The target is a group-specific protein from Bacillus, or possibly one domain of it, with the sequence: MYPTFQYFLKSYCTLSIQEEEITDVMTEFAEQEDQETIANLQHELVHMQKENSWEDGCLLAAKQGNRIWSLEETREHIETFLHVLQNKKA

The starting design is a 94-residue minibinder with the sequence: SAPPKKYRRFQIRMGRKAIRRIEEAYGRLSEEGQALVADAYYRVVERMKEGVRELEESGLKEELFEPMLERFNELRKVYQVISRLVKEEERARA

Here is the predicted structure of the unmutated complex.
């Protein structure tokens, strides 16, 4: 289901008009949201990675973030998001 | 569900940034390219400026959350068209 990822896409990704900004947008999410919300997102993305559910991520990016990601772009973005979240919660 | 107050400041900051980015891209177009997109360009820029102004003046107006997201989506679509056209014009001049 990925409810926290949907929230991130709708509320944060939508505000960026350039793909180059997406990592900075995740950083902003991590700075603004509380630890529970950050942990929920991290767990959801880890699950997506473990299940290789990239089609689900791609569909959510289109529906909630109004972004056209290929399956490869989806995987790359999710892996980058996980890296940012893991480093921010040290 | 309404986002916190600091999220509203993020919307203002990103709205201003989006305006700058699309203005820069539009300015790189030839006069012919500008004429092609002018109606859409001015519409989305004015709507975003209006939204930013309303956020700055309103304080805590929850009703502006969804309309701002729509304005970002519309502006992004026009920006993508303009950016593609800029690349085509620059390639043709190379």
């Amino acid at each position: 289901m990925y409810p926290t990822f949907q929230y991130f896409l709708k509320s944060y990704c939508t505000l960026s008009i350039q793909e180059e900004e997406i990592t900075d947008v995740m950083t902003e999410f991590a700075e603004q949201e509380d630890q529970e919300t950050i942990a929920n997102l991290q767990h959801e993305l880890v699950h997506m990675q473990k299940e290789n559910s990239w089609e689900d991520g791609c569909l959510l990016a289109a529906k909630q973030g109004n972004r056209i990601w290929s399956l490869e772009e989806t995987r790359e973005h999710i892996e980058t998001f996980l890296h940012v979240l893991q480093n921010k919660k040290a | 569900s309404a986002p916190p107050k600091k999220y509203r400041r993020f919307q203002i900051r990103m709205g201003r940034k989006a305006i700058r980015r699309i203005e820069e891209a539009y300015g790189r177009l030839s006069e012919e390219g500008q004429a092609l997109v002018a109606d859409a360009y001015y519409r989305v820029v004015e709507r975003m400026k209006e939204g930013v102004r309303e956020l700055e003046e309103s304080g805590l107006k929850e009703e502006l959350f969804e309309p701002m997201l729509e304005r970002f989506n519309e502006l992004r679509k026009v920006y993508q068209v303009i950016s593609r056209l800029v690349k085509e014009e620059e390639r043709a001049r190379a």

The site centers on target residues 10 to 19, where a helix runs into a loop and presents the hydrophobic Tyr12, Leu15 and Ile17. Around them lie charged and polar target residues, including Lys10, Glu21, Glu28, Gln32 and Asn66. The binder meets this surface with its first and third helices.

All structures and effects on binding described here are computed, and none has been tested experimentally. Each mutant is made from and compared with the template, the best design up to that point.

## Mutant 1: Glu66 and Asn73

Proline in place of Glu66, with aspartate in place of Asn73, is predicted to weaken binding. Both lie in the binder's third helix. Asp73 keeps the hydrogen bond to target Asn66, but Pro66 gives up a salt bridge to target Lys10, and binder Phe72 loses contact with target Thr14. Proline may also strain the helix, although neither replacement can be blamed alone.

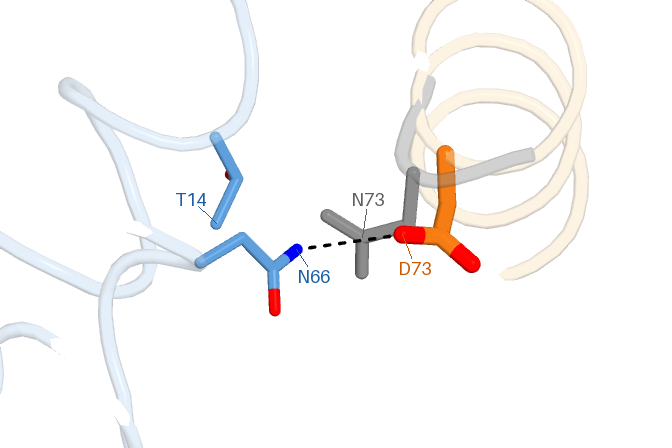
Aspartate (orange) in place of Asn73 (gray), with target Thr14 and Asn66 in blue. Dashes in these pictures mark polar contacts in a single prediction; only those that persist from model to model count as bonds in the text.

## Mutant 2: Tyr7

The modeled effect of isoleucine in place of Tyr7 is strongly detrimental. From the first helix, the tyrosine rests against target Ser11, Tyr12 and Leu15 and hydrogen-bonds to the Ser11 backbone. Isoleucine retains only the Tyr12 contact, which suggests that the reach of the ring and its hydroxyl matter here.

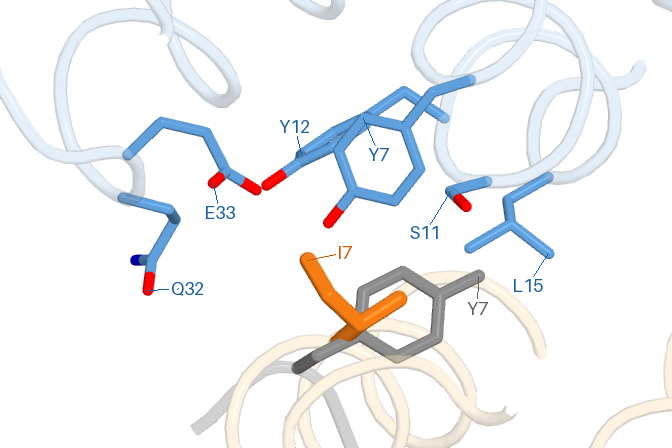
Isoleucine in place of binder Tyr7, near target Ser11, Tyr12 and Leu15.

## Mutant 3: Phe72

With isoleucine in place of Phe72, the predicted affinity falls sharply. The third-helix ring spans target Thr14 and Leu15, whereas isoleucine reaches only Leu15. Binder Glu66 and Leu69 also lose hold of target Lys10, so the smaller side chain probably alters how the helix sits.

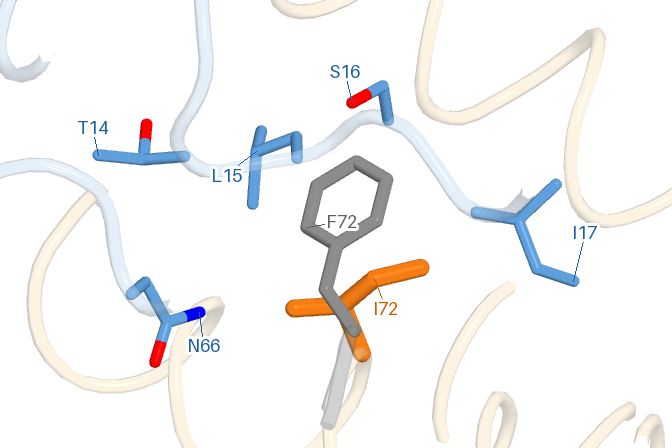
Isoleucine in place of Phe72, near target Thr14 and Leu15, with the old binder laid onto the new pose.

## Mutant 4: Asn73

With valine in place of Asn73, computed binding is enhanced. Valine cannot make the original hydrogen bond to target Asn66, but still lies against that residue. Nearby, binder Arg76 exchanges a hydrogen bond to the backbone of target Thr14 for a salt bridge with target Glu19, so the benefit may be indirect. This mutant becomes the template.

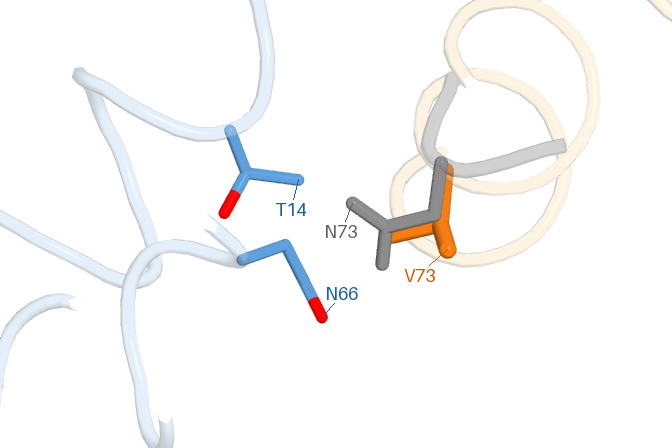
Valine in place of Asn73, beside target Thr14 and Asn66.

## Mutant 5: Arg13 and Glu66

Tyrosine in place of Arg13, with valine in place of Glu66, greatly weakens predicted binding. The original residues form salt bridges from separate helices, to target Glu28 and Lys10 respectively. Removing both charges is a plausible cause, but the mutant cannot be placed reliably on the target, so its contacts are unknown.

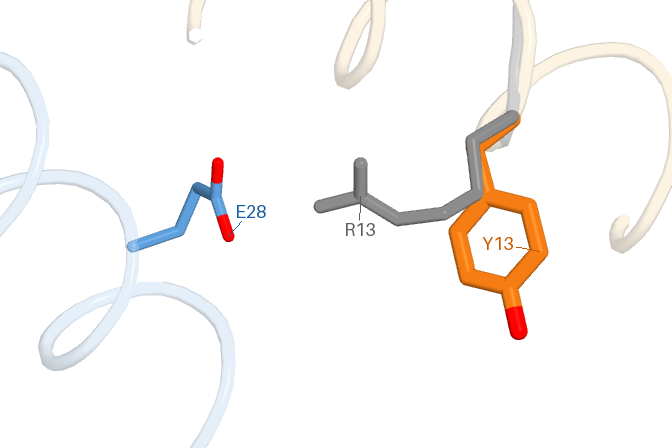
Tyrosine in place of Arg13, near target Glu28, with the mutant laid onto the template's pose.

## Mutant 6: Met14

The computed effect of valine in place of Met14 is severely unfavorable. Methionine extends from the first helix to target Leu15 and Ser16, in the middle of the site. No dependable bound structure emerges for the mutant, but a short, branched side chain presumably fails to fill that space.

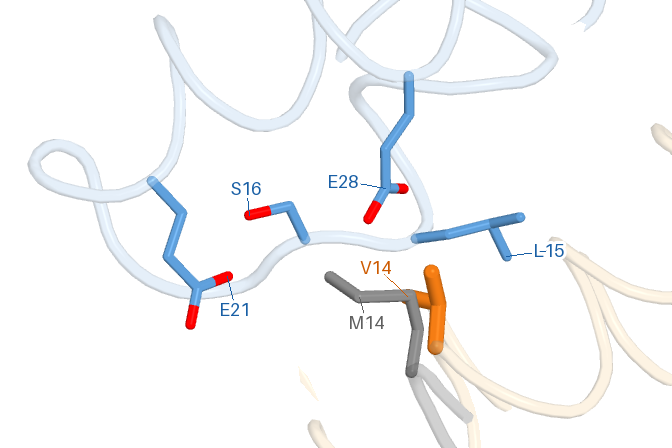
Valine in place of Met14, with target Leu15, Ser16, Glu21 and Glu28.

## Mutant 7: Glu66

With arginine in place of Glu66, the expected affinity drops steeply. The salt bridge to target Lys10 disappears, and arginine finds no lasting partner. Among other losses, binder Leu69 parts from Lys10 and binder Val73 from target Asn66. Repulsion from the lysine may add to the cost of removing the acid.

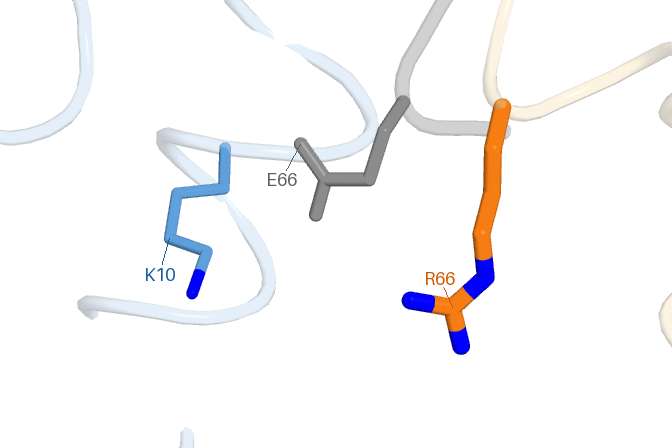
Arginine in place of Glu66, near target Lys10.

## Mutant 8: Ile12 and Val81

With leucine in place of Ile12 and alanine in place of Val81, predicted binding is essentially unaltered. These positions belong to the first and third helices, but neither engages the target consistently before or after, which probably explains the tolerance. The template is retained.

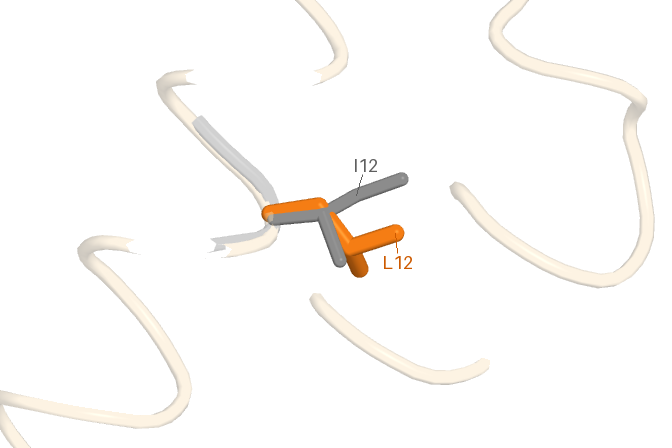
Leucine in place of Ile12, with no target residue close enough to draw.

## Mutant 9: Arg21 and Phe72

Phenylalanine in place of Arg21, with glutamine in place of Phe72, is predicted to weaken binding greatly. In the first helix, Phe21 touches target Ile17 and Gln18 but lacks arginine's hydrogen bond to Gln18. Gln72 stays against target Leu15 and hydrogen-bonds to its backbone, yet loses target Thr14. That loss echoes mutant 3, though either replacement could contribute.

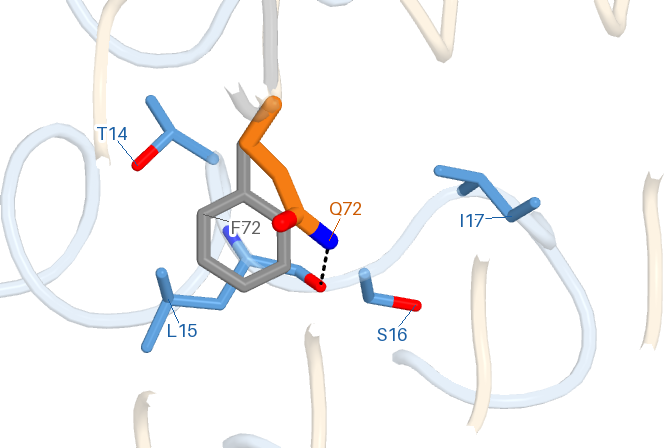
Glutamine in place of Phe72, beside target Thr14, Leu15, Ser16 and Ile17.

## Mutant 10: Arg21 and Arg76

The modeled effect of valine in place of both Arg21 and Arg76 is highly detrimental. In the template, Arg21 hydrogen-bonds to target Gln18, while Arg76 reaches from the third helix to target Ile17, Glu19 and the Asn66 backbone. Valine lacks the length and polarity for these roles, a likely explanation that remains unchecked because the mutant's placement is uncertain.

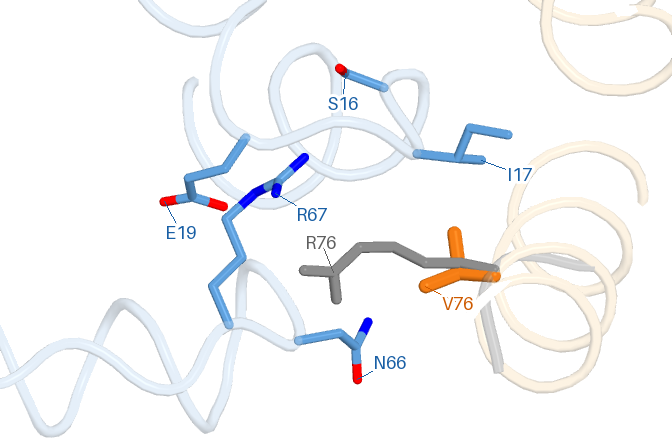
Valine in place of Arg76, near target Ile17, Glu19 and Asn66, with the mutant laid onto the template's pose.

## Mutant 11: Pro4 and Lys6

With isoleucine in place of Pro4 and methionine in place of Lys6, the predicted affinity rises. Both sit at the start of the first helix. Met6 lies against target Gln32 as lysine does, while Ile4 gives up proline's contacts with target Gln32 and Glu33. A backbone hydrogen bond from binder Tyr7 to Gln32 also disappears, so the contacts do not explain the gain. Both replacements join Val73 in the template.

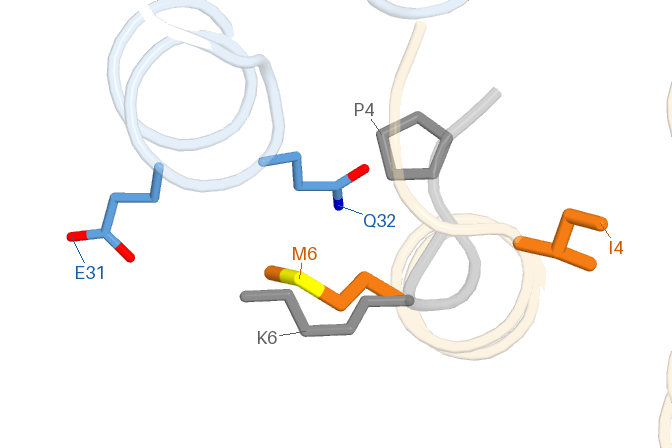
Isoleucine and methionine in place of Pro4 and Lys6, near target Glu31 and Gln32, with the old binder laid onto the new pose.

## Mutant 12: Met14 and Phe72

With threonine in place of Met14 and arginine in place of Phe72, computed binding is much reduced. The original side chains meet target Leu15 from different helices. Polar and charged substitutes probably suit that leucine poorly, although the modeled complex is too uncertain to show their contacts.

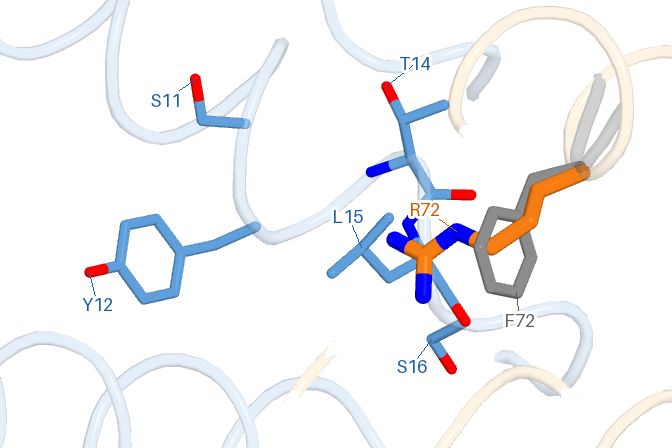
Arginine in place of Phe72, near target Thr14 and Leu15, with the mutant laid onto the template's pose.

## Mutant 13: Pro3

Isoleucine in place of Pro3 weakens predicted binding. This proline, in the binder's N-terminal loop, only grazes target Gln32, and isoleucine brushes target Gln32, Glu33 and Asp34 just as lightly. Such marginal contacts leave the result unexplained.

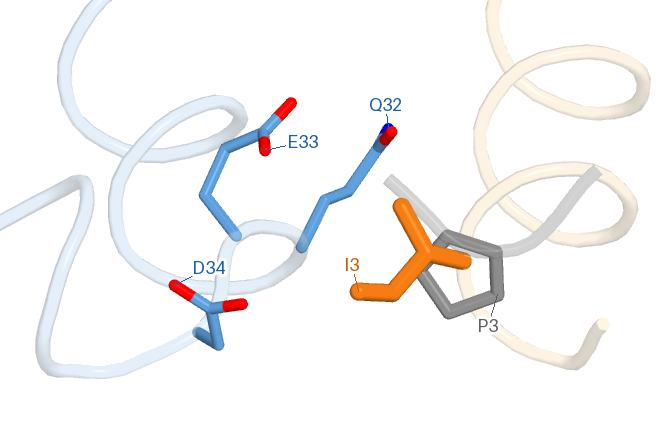
Isoleucine in place of Pro3, near target Gln32, Glu33 and Asp34.

## Mutant 14: Lys17

The expected effect of asparagine in place of Lys17 is about neutral. A hydrogen bond succeeds the salt bridge from this first-helix position to target Glu21, and binder Arg21 gains contact with target Ile17. These changes may offset the lost charge. The template keeps its lysine.

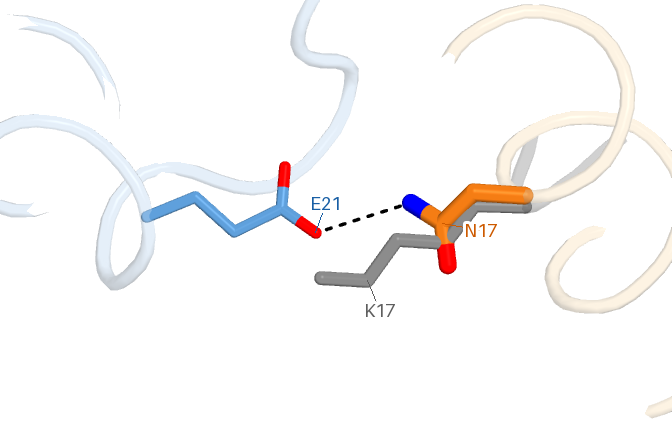
Asparagine in place of Lys17, beside target Glu21.

## Mutant 15: Ser1

With glycine in place of Ser1, the computed affinity hardly moves. The binder's first residue hydrogen-bonds to target Glu33 through its backbone, which glycine also does, so the serine side chain appears dispensable. The replacement is not carried forward.

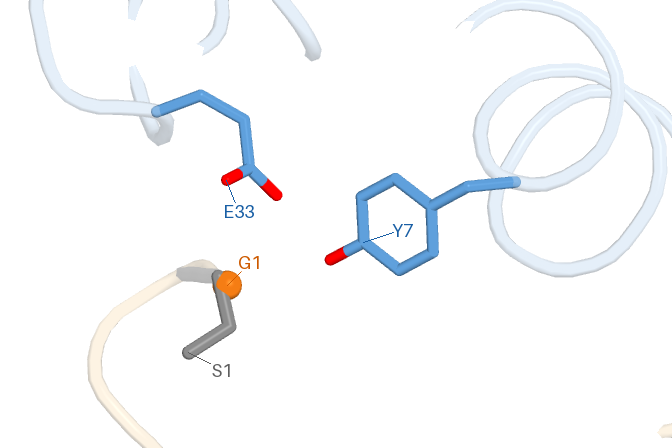
Glycine in place of Ser1, with the target's Tyr7 and Glu33.

## Mutant 16: Ser1 and Arg76

With aspartate in place of Ser1 and asparagine in place of Arg76, predicted binding is greatly reduced. Asp1 loses the bond to target Glu33, perhaps through repulsion between the acids. Asn76 still touches target Ile17 but forfeits the salt bridge to target Glu19 and the hydrogen bonds to the backbones of target Ile17 and Asn66. Together with mutant 10, this implicates Arg76, though neither isolates it.

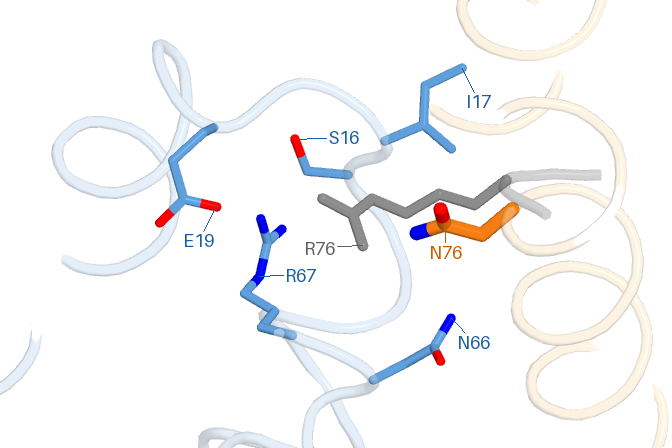
Asparagine in place of Arg76, near target Ile17, Glu19, Asn66 and Arg67.

## Mutant 17: Val81

Alanine in place of Val81 leaves modeled binding about the same. As in mutant 8, neither side chain makes lasting contact with the target, so shortening it seems to cost little. The template keeps valine.

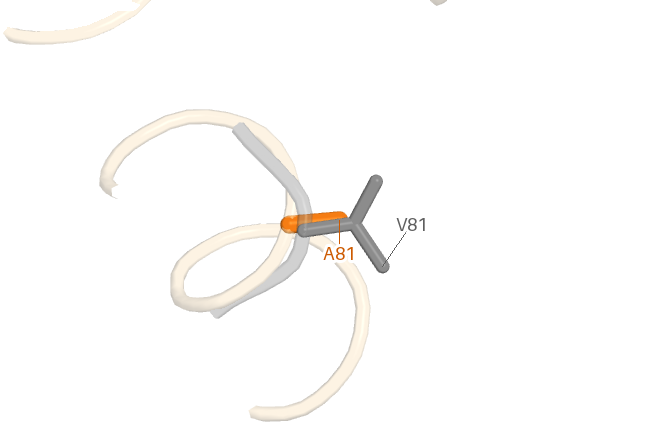
Alanine in place of Val81, with no target residue near enough to show.

## Mutant 18: Tyr7 and Arg13

The predicted effect of isoleucine in place of Tyr7, with threonine in place of Arg13, is strongly detrimental. Ile7 touches target Ser11 and Tyr12 but loses target Leu15 and the hydrogen bond to Ser11, while Thr13 loses the salt bridge to target Glu28. Because Ile7 alone is very costly in mutant 2, the share due to Thr13 is unclear.

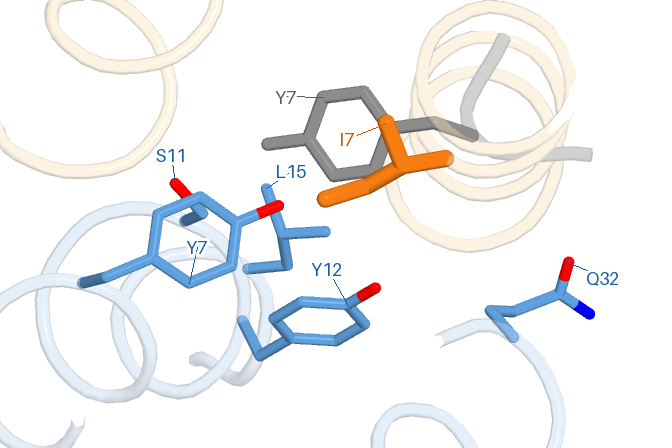
Isoleucine in place of binder Tyr7, with target Ser11, Tyr12, Leu15 and Gln32.

## The final design and what the site favors

The best design is mutant 11, which carries Ile4, Met6 and Val73 and is predicted to bind far better than the start. Its sequence is: SAPIKMYRRFQIRMGRKAIRRIEEAYGRLSEEGQALVADAYYRVVERMKEGVRELEESGLKEELFEPMLERFVELRKVYQVISRLVKEEERARA

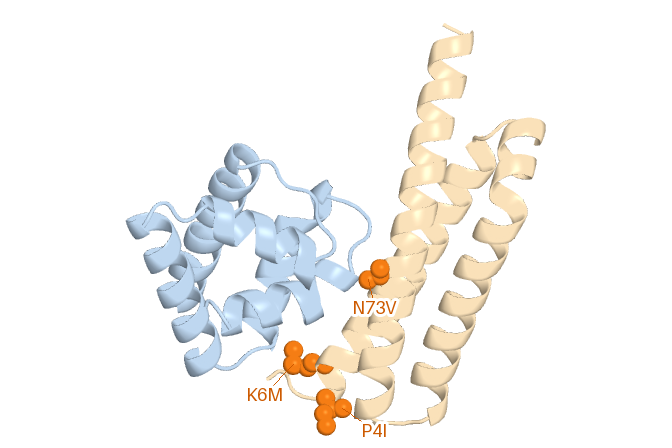
The final complex, with the target in pale blue, the binder in pale orange and the side chains that differ from the start as orange spheres.

The predictions favor a binder that surrounds target Leu15 with large, mostly nonpolar side chains: tyrosine at position 7, which also bonds to the target backbone, a long methionine at 14 and an aromatic ring at 72. A smaller, branched residue at any one of these is very costly. Binder Phe10, Leu75 and Tyr79 extend the packing over target Tyr12 and Ile17, although no mutant tests them.

Around this core, the models favor an acid at binder position 66, facing target Lys10. On the weaker evidence of paired replacements, they also favor arginine at 76, for target Glu19 and the nearby backbone, and possibly at 13 and 21. Valine is preferred to asparagine at 73, and Ile4 with Met6 is preferred as a pair, while positions 1, 12, 17 and 81 tolerate glycine, leucine, asparagine and alanine respectively. The predictions argue against isoleucine in place of Pro3 and, more strongly, against a positive charge facing target Lys10 or smaller or more polar side chains around target Leu15.